The target is a peroxiredoxin from a Nitrospinota bacterium.

Target sequence: MSNGPTSGAQFVIFAHSGDYDRLYQVATLAVSASANGDDVRVILFFEALRRFADDDLDDTRLPASYGEEGSRIEARMKKARAHSVSDLIDTARQTGKLKLYACAAQVKFLDLSEEDLEGIVDEVISLPNFLKQTSGARTKLFI

Starting minibinder: NEKAAALIRLRGAIRVMKRFLRAQGVDREEAVEATKKARRVFVANLKSESPDEAIDIMLDDFKDEYGDEFDEFLRSQ

Co-folded model of the target and the binder:
Amino acid sequence: MSNGPTSGAQFVIFAHSGDYDRLYQVATLAVSASANGDDVRVILFFEALRRFADDDLDDTRLPASYGEEGSRIEARMKKARAHSVSDLIDTARQTGKLKLYACAAQVKFLDLSEEDLEGIVDEVISLPNFLKQTSGARTKLFI
Amino acid sequence: NEKAAALIRLRGAIRVMKRFLRAQGVDREEAVEATKKARRVFVANLKSESPDEAIDIMLDDFKDEYGDEFDEFLRSQ
Repeated sequence: MSNGPTSGAQFVIFAHSGDYDRLYQVATLAVSASANGDDVRVILFFEALRRFADDDLDDTRLPASYGEEGSRIEARMKKARAHSVSDLIDTARQTGKLKLYACAAQVKFLDLSEEDLEGIVDEVISLPNFLKQTSGARTKLFI
Repeated sequence: NEKAAALIRLRGAIRVMKRFLRAQGVDREEAVEATKKARRVFVANLKSESPDEAIDIMLDDFKDEYGDEFDEFLRSQ
């Protein structure tokens, strides 16, 4: 039985942004943490939840603040054959270590149905219950 | 874990359907809405079918609408 402080620890991400650079970070962190054996829990809010529910993670919408450099970054990612956000999330799912949540209030705000979330998230949960379940997490990130 | 494996297949199928629609000139928002409709077919059939059968029904329903062009697209993937 593992007794190391780093093995199997909870790694929690609160994700609200729909910007591609932030979604990419959520996905790569989920892959890395799940590959490390952590119990990875990602809860989705606002535009992050909408893009997941629409299964529309691969539209490379970088923030407008990138200006003209944004188009060049997008082109370089395509030329490099960078893994897409959807591929990275699926990789993390396949480890068996990732659990995706939709915040129950956000589901209502976005008028999402159970059908919209099927196969997308593992659980719809209230924020108070999520916080209770993750109170001992080693890592908590807001992206 | 039969349902988890089927959900991987579902997500792949939805993405292929979306890619097909975009190749046909359907804009992104319309393609998203069309694949949400397809996902609803999947969910409706989960009540009486296995997840894999529900995916097959979803794909057949989509093929009925788009015909041989979708079948040809699948073969080219």

Every structure and binding effect described here is a computer prediction, not a measurement.

## Candidate 1

The first substitutions are p.Leu10Gln/p.Lys36Ala. Binder Leu10 only grazes target Glu118, while Lys36 forms a salt bridge with target Asp54. The variant is predicted to bind far worse than the starting design, which remains the incumbent. Neither new residue holds a steady contact. Losing the charge pair is a plausible cause, though Gln10 may contribute.

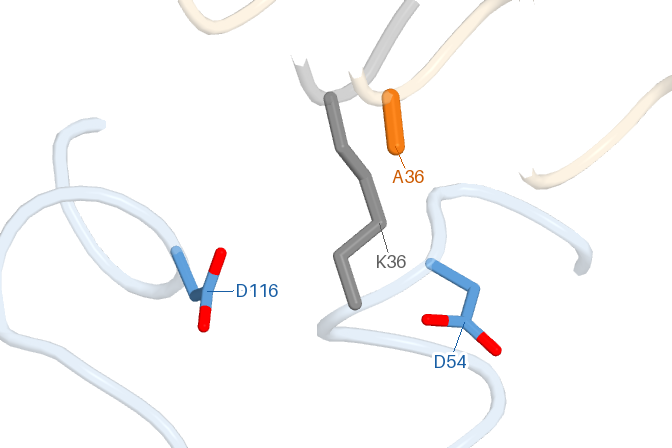
The p.Lys36Ala substitution near target Asp54 and Asp116, with the old side chain gray, the new one orange and target residues blue. Each close-up shows one of several predicted models, with close polar atoms joined by dashes; the text counts only contacts that most of the models share.

## Candidate 2

In p.Arg11Leu/p.Lys18Met/p.Val32Ile, the outgoing Arg11 pairs with target Asp90, lies against Arg93 and hydrogen-bonds to the Gly119 backbone. Binder Lys18 hydrogen-bonds to the backbone of target Asp54 and Asp55, and Val32 rests on Asp54 and Asp56. The modelled variant engages the target much less strongly than the incumbent. Ile32 keeps valine's contacts, but Leu11 only brushes the surface and Met18 has no steady partner, so the lost polar bonds probably matter.

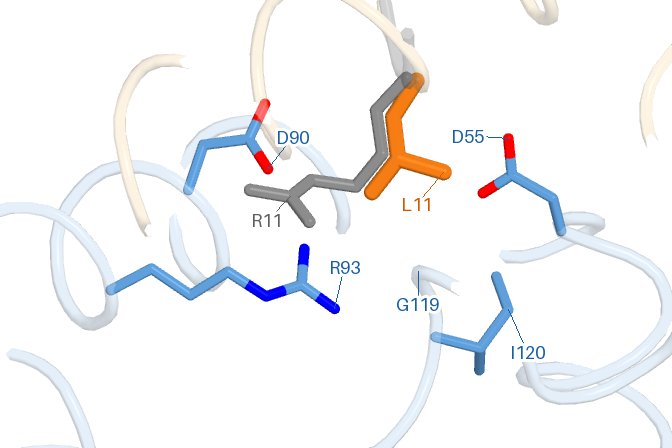
The p.Arg11Leu substitution near target Asp90, Arg93 and Gly119.

## Candidate 3

Next comes p.Arg15Asn/p.Lys18Asn/p.Arg39Gln. Binder Arg15 bridges to target Asp55 and Asp90, and Lys18 bonds to the target backbone. Arg39 pairs with target Asp55, bonds to the Glu118 backbone and leans on Ile120. Incorporating these substitutions is expected to reduce affinity sharply. The complex cannot be modelled with confidence, perhaps because three positive charges have been withdrawn from an acidic surface.

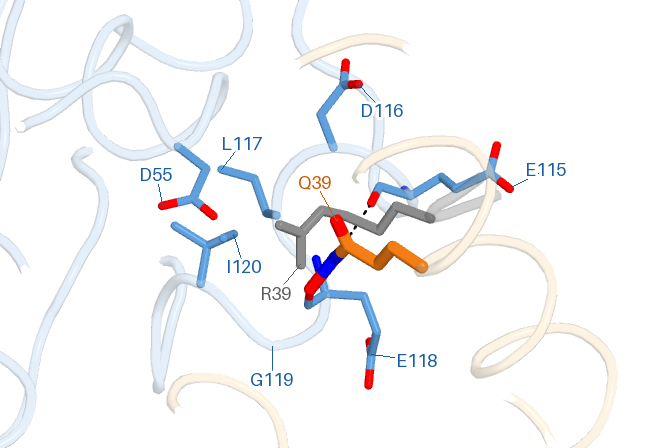
The p.Arg39Gln substitution near target Asp55, Glu118 and Ile120.

## Candidate 4

The binder now receives p.Ile14Leu/p.Val32Ile. Ile14 skims target Asp55, and Val32 sits against target Asp54 and Asp56. The predicted outcome is an improvement, making this the new incumbent. Leu14 has no steady contact and Ile32 keeps the same partners, while binder Arg39 trades its bridge to target Asp55 for packing against Asp116. Isoleucine's extra carbon may fit more snugly, but the contacts offer no clear explanation.

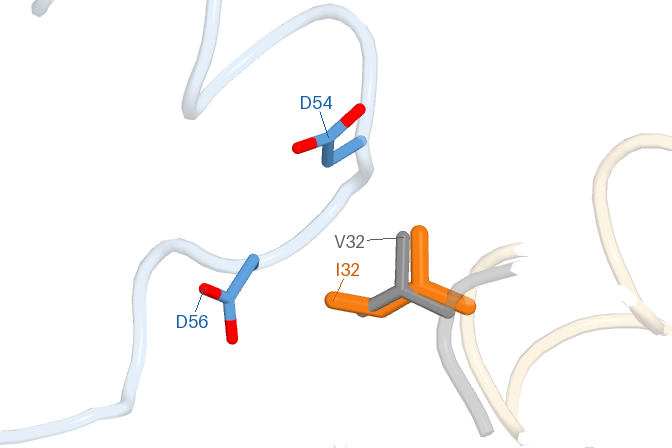
The p.Val32Ile substitution near target Asp54 and Asp56.

## Candidate 5

With p.Arg28Lys/p.Ile32Val/p.Arg40Lys, all three side chains get smaller. Binder Arg28 pairs with target Asp56 and Asp59, Ile32 covers Asp54 and Asp56, and Arg40 lies along Glu115 while pairing with Asp116. The variant is computed to bind far worse. Lys28 keeps both salt bridges, but Val32 loses target Asp56 and Lys40 loses Asp116. Preserving charge seems insufficient when reach is reduced.

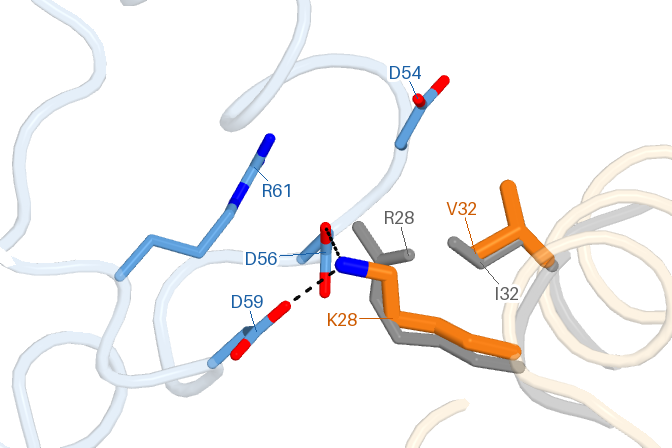
The p.Arg28Lys/p.Ile32Val substitutions near target Asp54, Asp56, Asp59 and Arg61.

## Candidate 6

The pair p.Ala4Ile/p.Arg11Leu replaces an alanine with no steady contact and the arginine that bonds to target Asp90 and Gly119. In the prediction, this variant engages the target less strongly than the incumbent. Ile4 settles against target Arg93 and Gln94, and binder Leu7 and Ile8 add packing, but Leu11 makes only glancing contact. The extra packing apparently falls short of replacing the polar bonds.

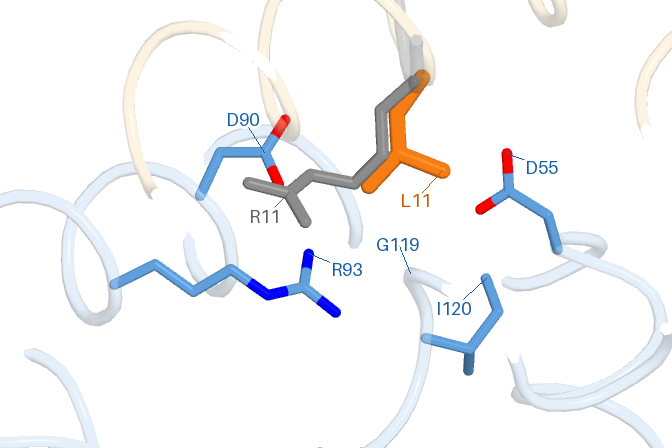
The p.Arg11Leu substitution near target Asp55, Asp90, Arg93 and Ile120.

## Candidate 7

All of p.Ile32Val/p.Lys36Met/p.Val43Ala falls on the binder's second helix. Ile32 touches target Asp54 and Asp56, Lys36 pairs with Asp54, and Val43 rests on Glu115 and Glu118. These substitutions are predicted to cut affinity steeply. Val32 and Ala43 keep their partners, while Met36 shifts to target Asp116 and cannot form a salt bridge. As in candidate 1, the lost charge is a suspect, although smaller side chains may also hurt.

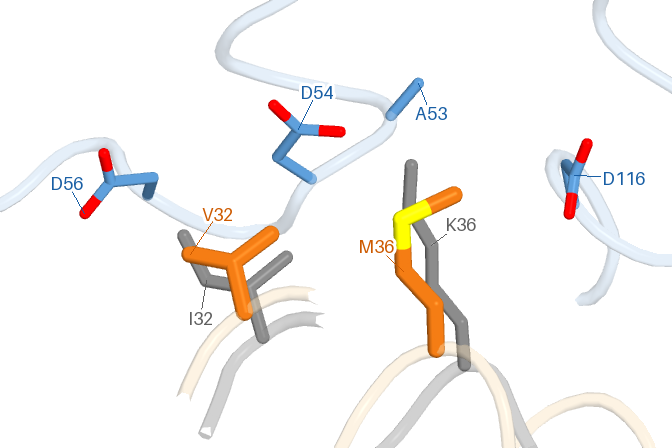
The p.Lys36Met/p.Ile32Val substitutions near target Asp54, Asp56 and Asp116.

## Candidate 8

The change here is p.Arg11Asn/p.Ile32Lys. Binder Arg11 contacts target Asp90, Arg93 and Gly119, and Ile32 lies over Asp54 and Asp56. The result is a large decline in computed binding. Asn11 retains only the bond to the target Gly119 backbone, while Lys32 keeps its packing and gains a salt bridge to Asp54. That new charge pair evidently does not offset what is lost.

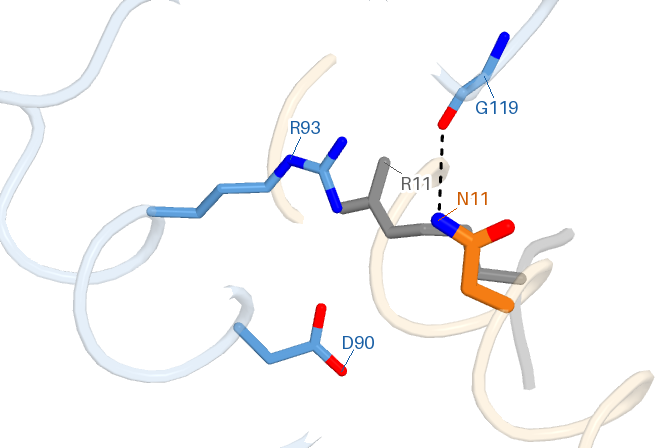
The p.Arg11Asn substitution near target Asp90, Arg93 and Gly119.

## Candidate 9

In p.Arg11Leu/p.Val16Ile, the binder gives up the arginine linked to target Asp90 and Gly119, along with a valine that has no steady contact. The variant is expected to bind far worse. Leu11 only skims the target and Ile16 stays clear of it, while binder Arg39 lets go of target Asp116 and Glu118. Little seems to compensate for the missing arginine in this setting.

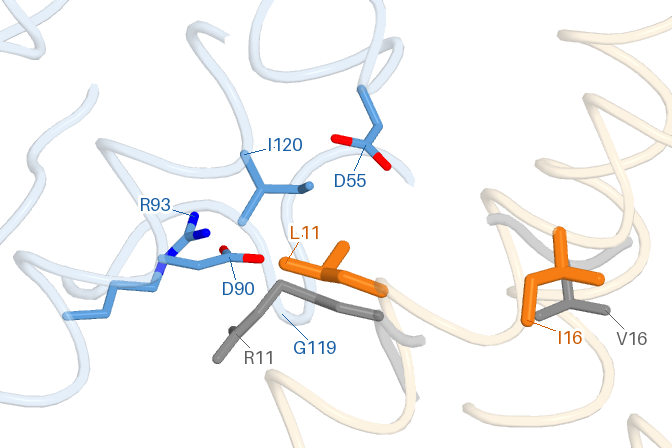
The p.Arg11Leu/p.Val16Ile substitutions, with target Asp90, Arg93 and Gly119.

## Candidate 10

The substitutions p.Arg28His/p.Arg39Val remove two binder arginines. Arg28 pairs with target Asp56 and Asp59, and Arg39 lies against Asp116 and Ile120 while bonding to the Glu118 backbone. Predicted engagement is much weaker than the incumbent's, and no reliable binding arrangement emerges. Histidine is mostly neutral and valine is short and nonpolar, so two anchors are probably lost together.

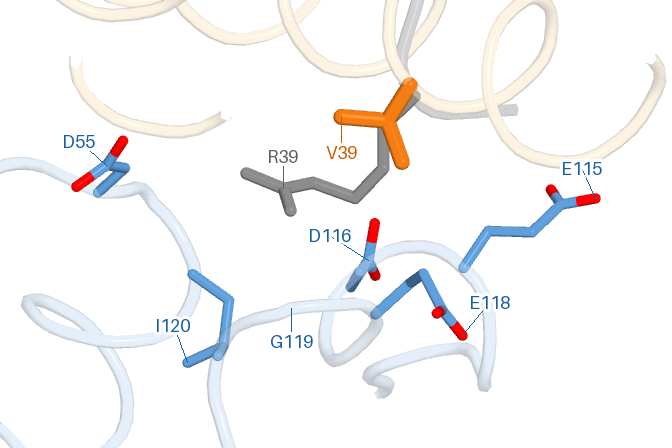
The p.Arg39Val substitution near target Asp116, Glu118 and Ile120.

## Candidate 11

With p.Arg15Glu/p.Arg39Met, the binder exchanges the arginine bridging target Asp55 and Asp90 and the one contacting Asp116, Glu118 and Ile120. Incorporating both is computed to lower affinity greatly. The binder's placement is too uncertain to read contacts from. Glutamate would likely be repelled by the aspartates, and methionine lacks arginine's hydrogen-bond donors.

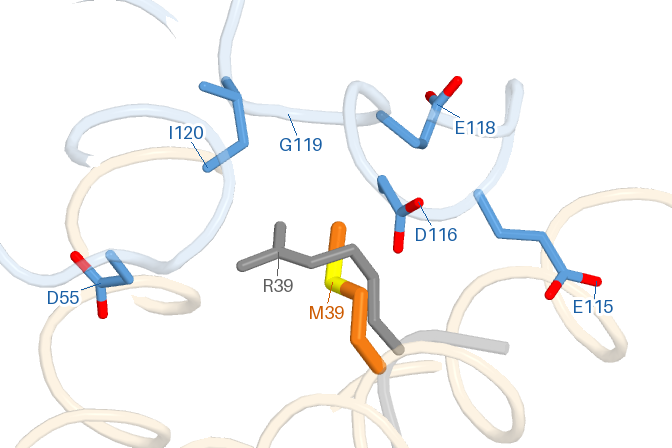
The p.Arg39Met substitution near target Asp116, Glu118 and Ile120.

## Candidate 12

The binder next takes p.Leu7Arg/p.Arg15Asn/p.Arg28Asn. Leu7 rests on target Gly119, Arg15 pairs with Asp55 and Asp90, and Arg28 with Asp56 and Asp59. The modelled outcome is a steep decline. Arg7 keeps the Gly119 contact and reaches target Asp122, but sits near the like-charged Arg93. Asn15 has no steady partner and Asn28 just grazes target Asp56, suggesting that asparagine lacks the length and charge these positions need.

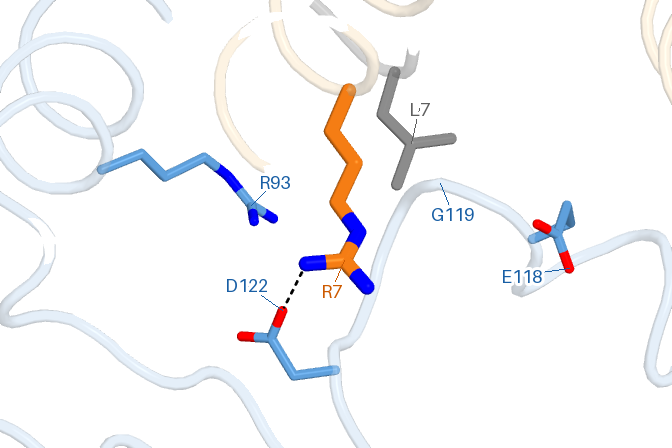
The p.Leu7Arg substitution near target Arg93, Gly119 and Asp122.

## Candidate 13

In p.Leu7Ile/p.Phe42Gln, the outgoing residues lie against target Gly119 and Glu118, respectively. The variant is predicted to bind far worse. Ile7 still touches Gly119, but Gln42 has no steady contact, and binder Arg11 loses its hold on target Arg93 and Gly119. Salt bridges appear elsewhere without rescuing it. The aromatic ring may have helped support the binder's own fold.

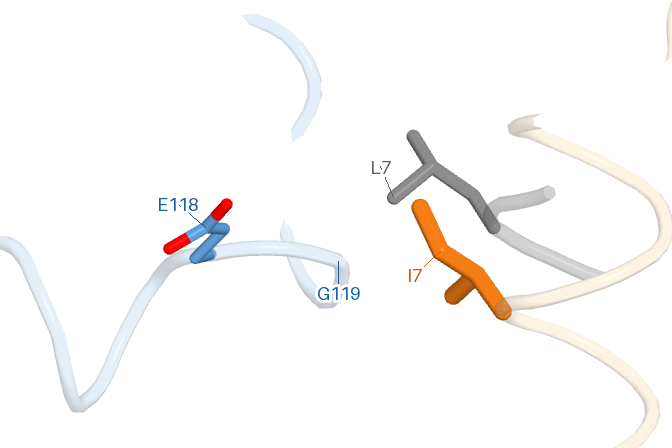
The p.Leu7Ile substitution near target Glu118 and Gly119.

## Candidate 14

This candidate carries p.Arg11Leu/p.Met17Ala/p.Val43Phe. Binder Arg11 contacts target Asp90, Arg93 and Gly119, Met17 has no steady partner, and Val43 touches Glu115 and Glu118. The modelled variant engages the target more strongly than the incumbent and replaces it.

Phe43 lies across target Glu118 and Gly119, where glycine's lack of a side chain may leave room for a ring. Binder Ile8 gains packing on target Asp90 and Gln94, and Lys18 pairs with Asp56. Leu11 still makes only light contact and featured in three weaker candidates, so the gain more likely comes from its companions or the combination.

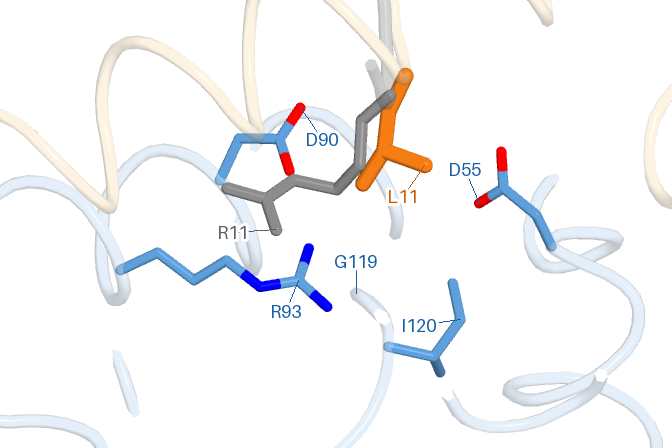
The p.Arg11Leu substitution near target Asp55, Asp90, Arg93, Gly119 and Ile120.

## Candidate 15

The pair p.Ile32Arg/p.Phe43Asn replaces the isoleucine on target Asp54 and Asp56 and the ring on Glu118 and Gly119. It is expected to reduce affinity sharply. Arg32 bridges to target Asp54 and Asp116, but binder Lys36 loses its own bridge to Asp54, and Asn43 has no steady contact. Arg32 may merely compete with its neighbor while useful packing disappears.

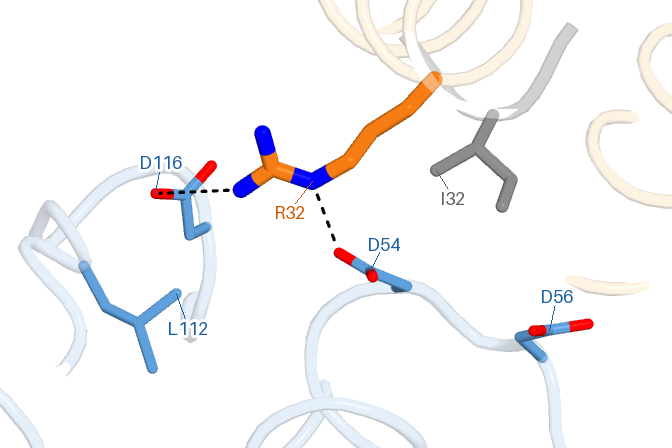
The p.Ile32Arg substitution near target Asp54, Asp56 and Asp116.

## Candidate 16

The change is now p.Leu7Ile/p.Lys18Leu/p.Arg40Met. Binder Leu7 touches target Gly119, Lys18 bonds to the Asp55 backbone and pairs with Asp56, and Arg40 contacts Glu115 and Asp116. The predicted outcome is a decline. Ile7 keeps its contact, Leu18 has no steady partner, and Met40 retains only the packing on target Glu115. The lost salt bridges are the likeliest explanation.

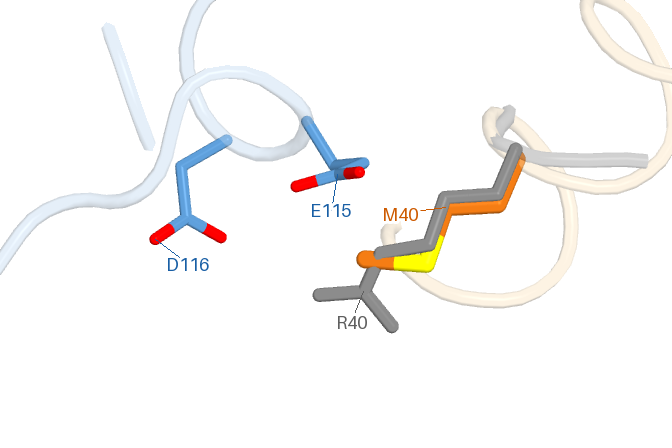
The p.Arg40Met substitution near target Glu115 and Asp116.

## Candidate 17

In p.Lys3Arg/p.Phe43Gln, binder Lys3 has no steady contact in the incumbent, while Phe43 covers target Glu118 and Gly119. The variant is computed to bind worse. Arg3 finds no partner either, and Gln43 touches only Glu118. A flexible polar chain probably covers this patch less well than a flat ring.

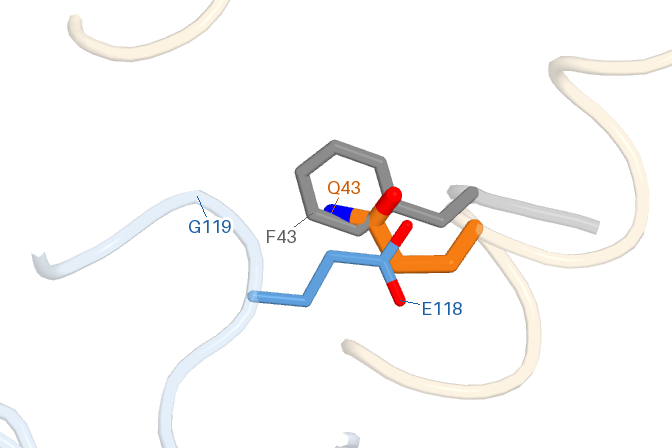
The p.Phe43Gln substitution near target Glu118 and Gly119.

## Candidate 18

The substitutions p.Glu2Pro/p.Phe43Val alter a binder glutamate with no steady contact and the ring over target Glu118 and Gly119. Modelled engagement is much weaker than the incumbent's. Val43 reaches only Glu118, again pointing to the value of the ring. Pro2 stays off the target, though it could disturb the start of the first helix.

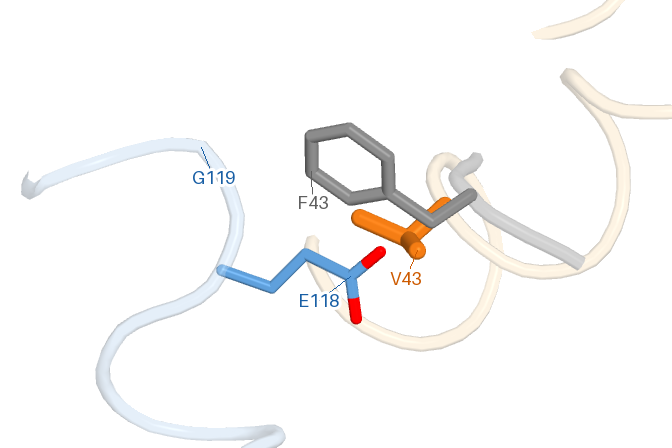
The p.Phe43Val substitution near target Glu118 and Gly119.

## Candidate 19

With p.Leu7Gln/p.Gly12Lys, the binder exchanges a leucine resting on target Gly119 and a glycine with no steady contact. Incorporating both is predicted to boost affinity, and this becomes the incumbent. Gln7 packs against target Arg93 and Gly119 and hydrogen-bonds to the Gly119 backbone, as binder Arg11 once did. Lys12 adds a salt bridge to target Asp87 and may steady the helix, since lysine suits helices better than glycine. Either or both could explain the gain.

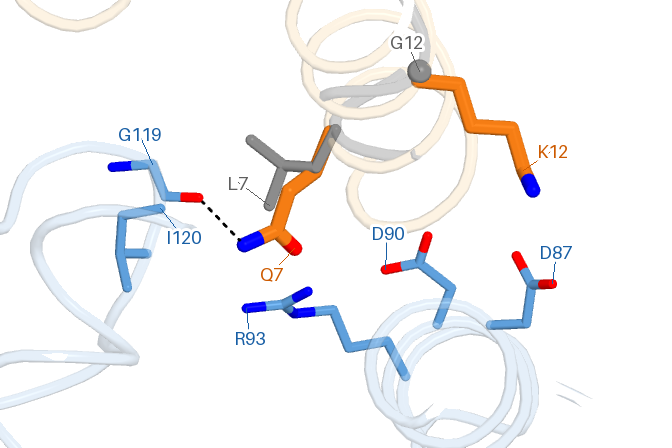
The p.Leu7Gln/p.Gly12Lys substitutions near target Asp87, Arg93 and Gly119.

## What the target wants

The best design overall is candidate 19, which carries p.Leu7Gln/p.Arg11Leu/p.Gly12Lys/p.Ile14Leu/p.Met17Ala/p.Val32Ile/p.Val43Phe. It is predicted to bind far better than the starting design, with a confidently modelled interface.

Final sequence: NEKAAAQIRLLKALRVAKRFLRAQGVDREEAIEATKKARRVFFANLKSESPDEAIDIMLDDFKDEYGDEFDEFLRSQ

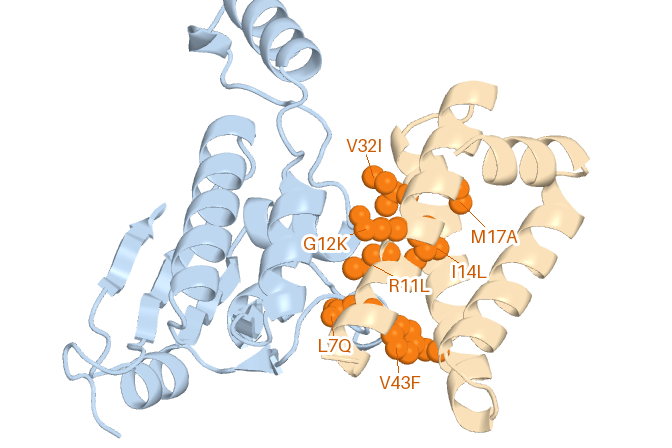
The final complex, with the target pale blue, the binder pale orange and side chains that differ from the start as orange spheres.

The predictions favor long, positively charged side chains facing this acidic surface. On the binder's first helix, Lys12 meets target Asp87, Arg15 meets Asp55 and Asp90, and Lys18 meets Asp56. On the second, Arg28 pairs with target Asp56 and Asp59, and Lys36 with Asp54 and Asp116. Binder Arg39 bonds to the target backbone at Ala53, Asp116 and Glu118, while Arg40 lies along Glu115.

Around those charges, the models favor close packing: binder Ile8 on target Asp90 and Gln94, Ile32 on Asp54 and Asp56, and an aromatic residue at binder position 43 over Glu118 and Gly119. Glutamine at binder position 7 offers both packing and a backbone hydrogen bond.

Since substitutions were always tested in groups, individual roles remain inferences. Still, the predictions argue against neutral or acidic replacements at binder positions 15, 18, 28, 36, 39 and 40, extra positive charge at 32, and smaller or polar residues in place of Phe43. They also caution against removing Arg11 unless other changes make up for it.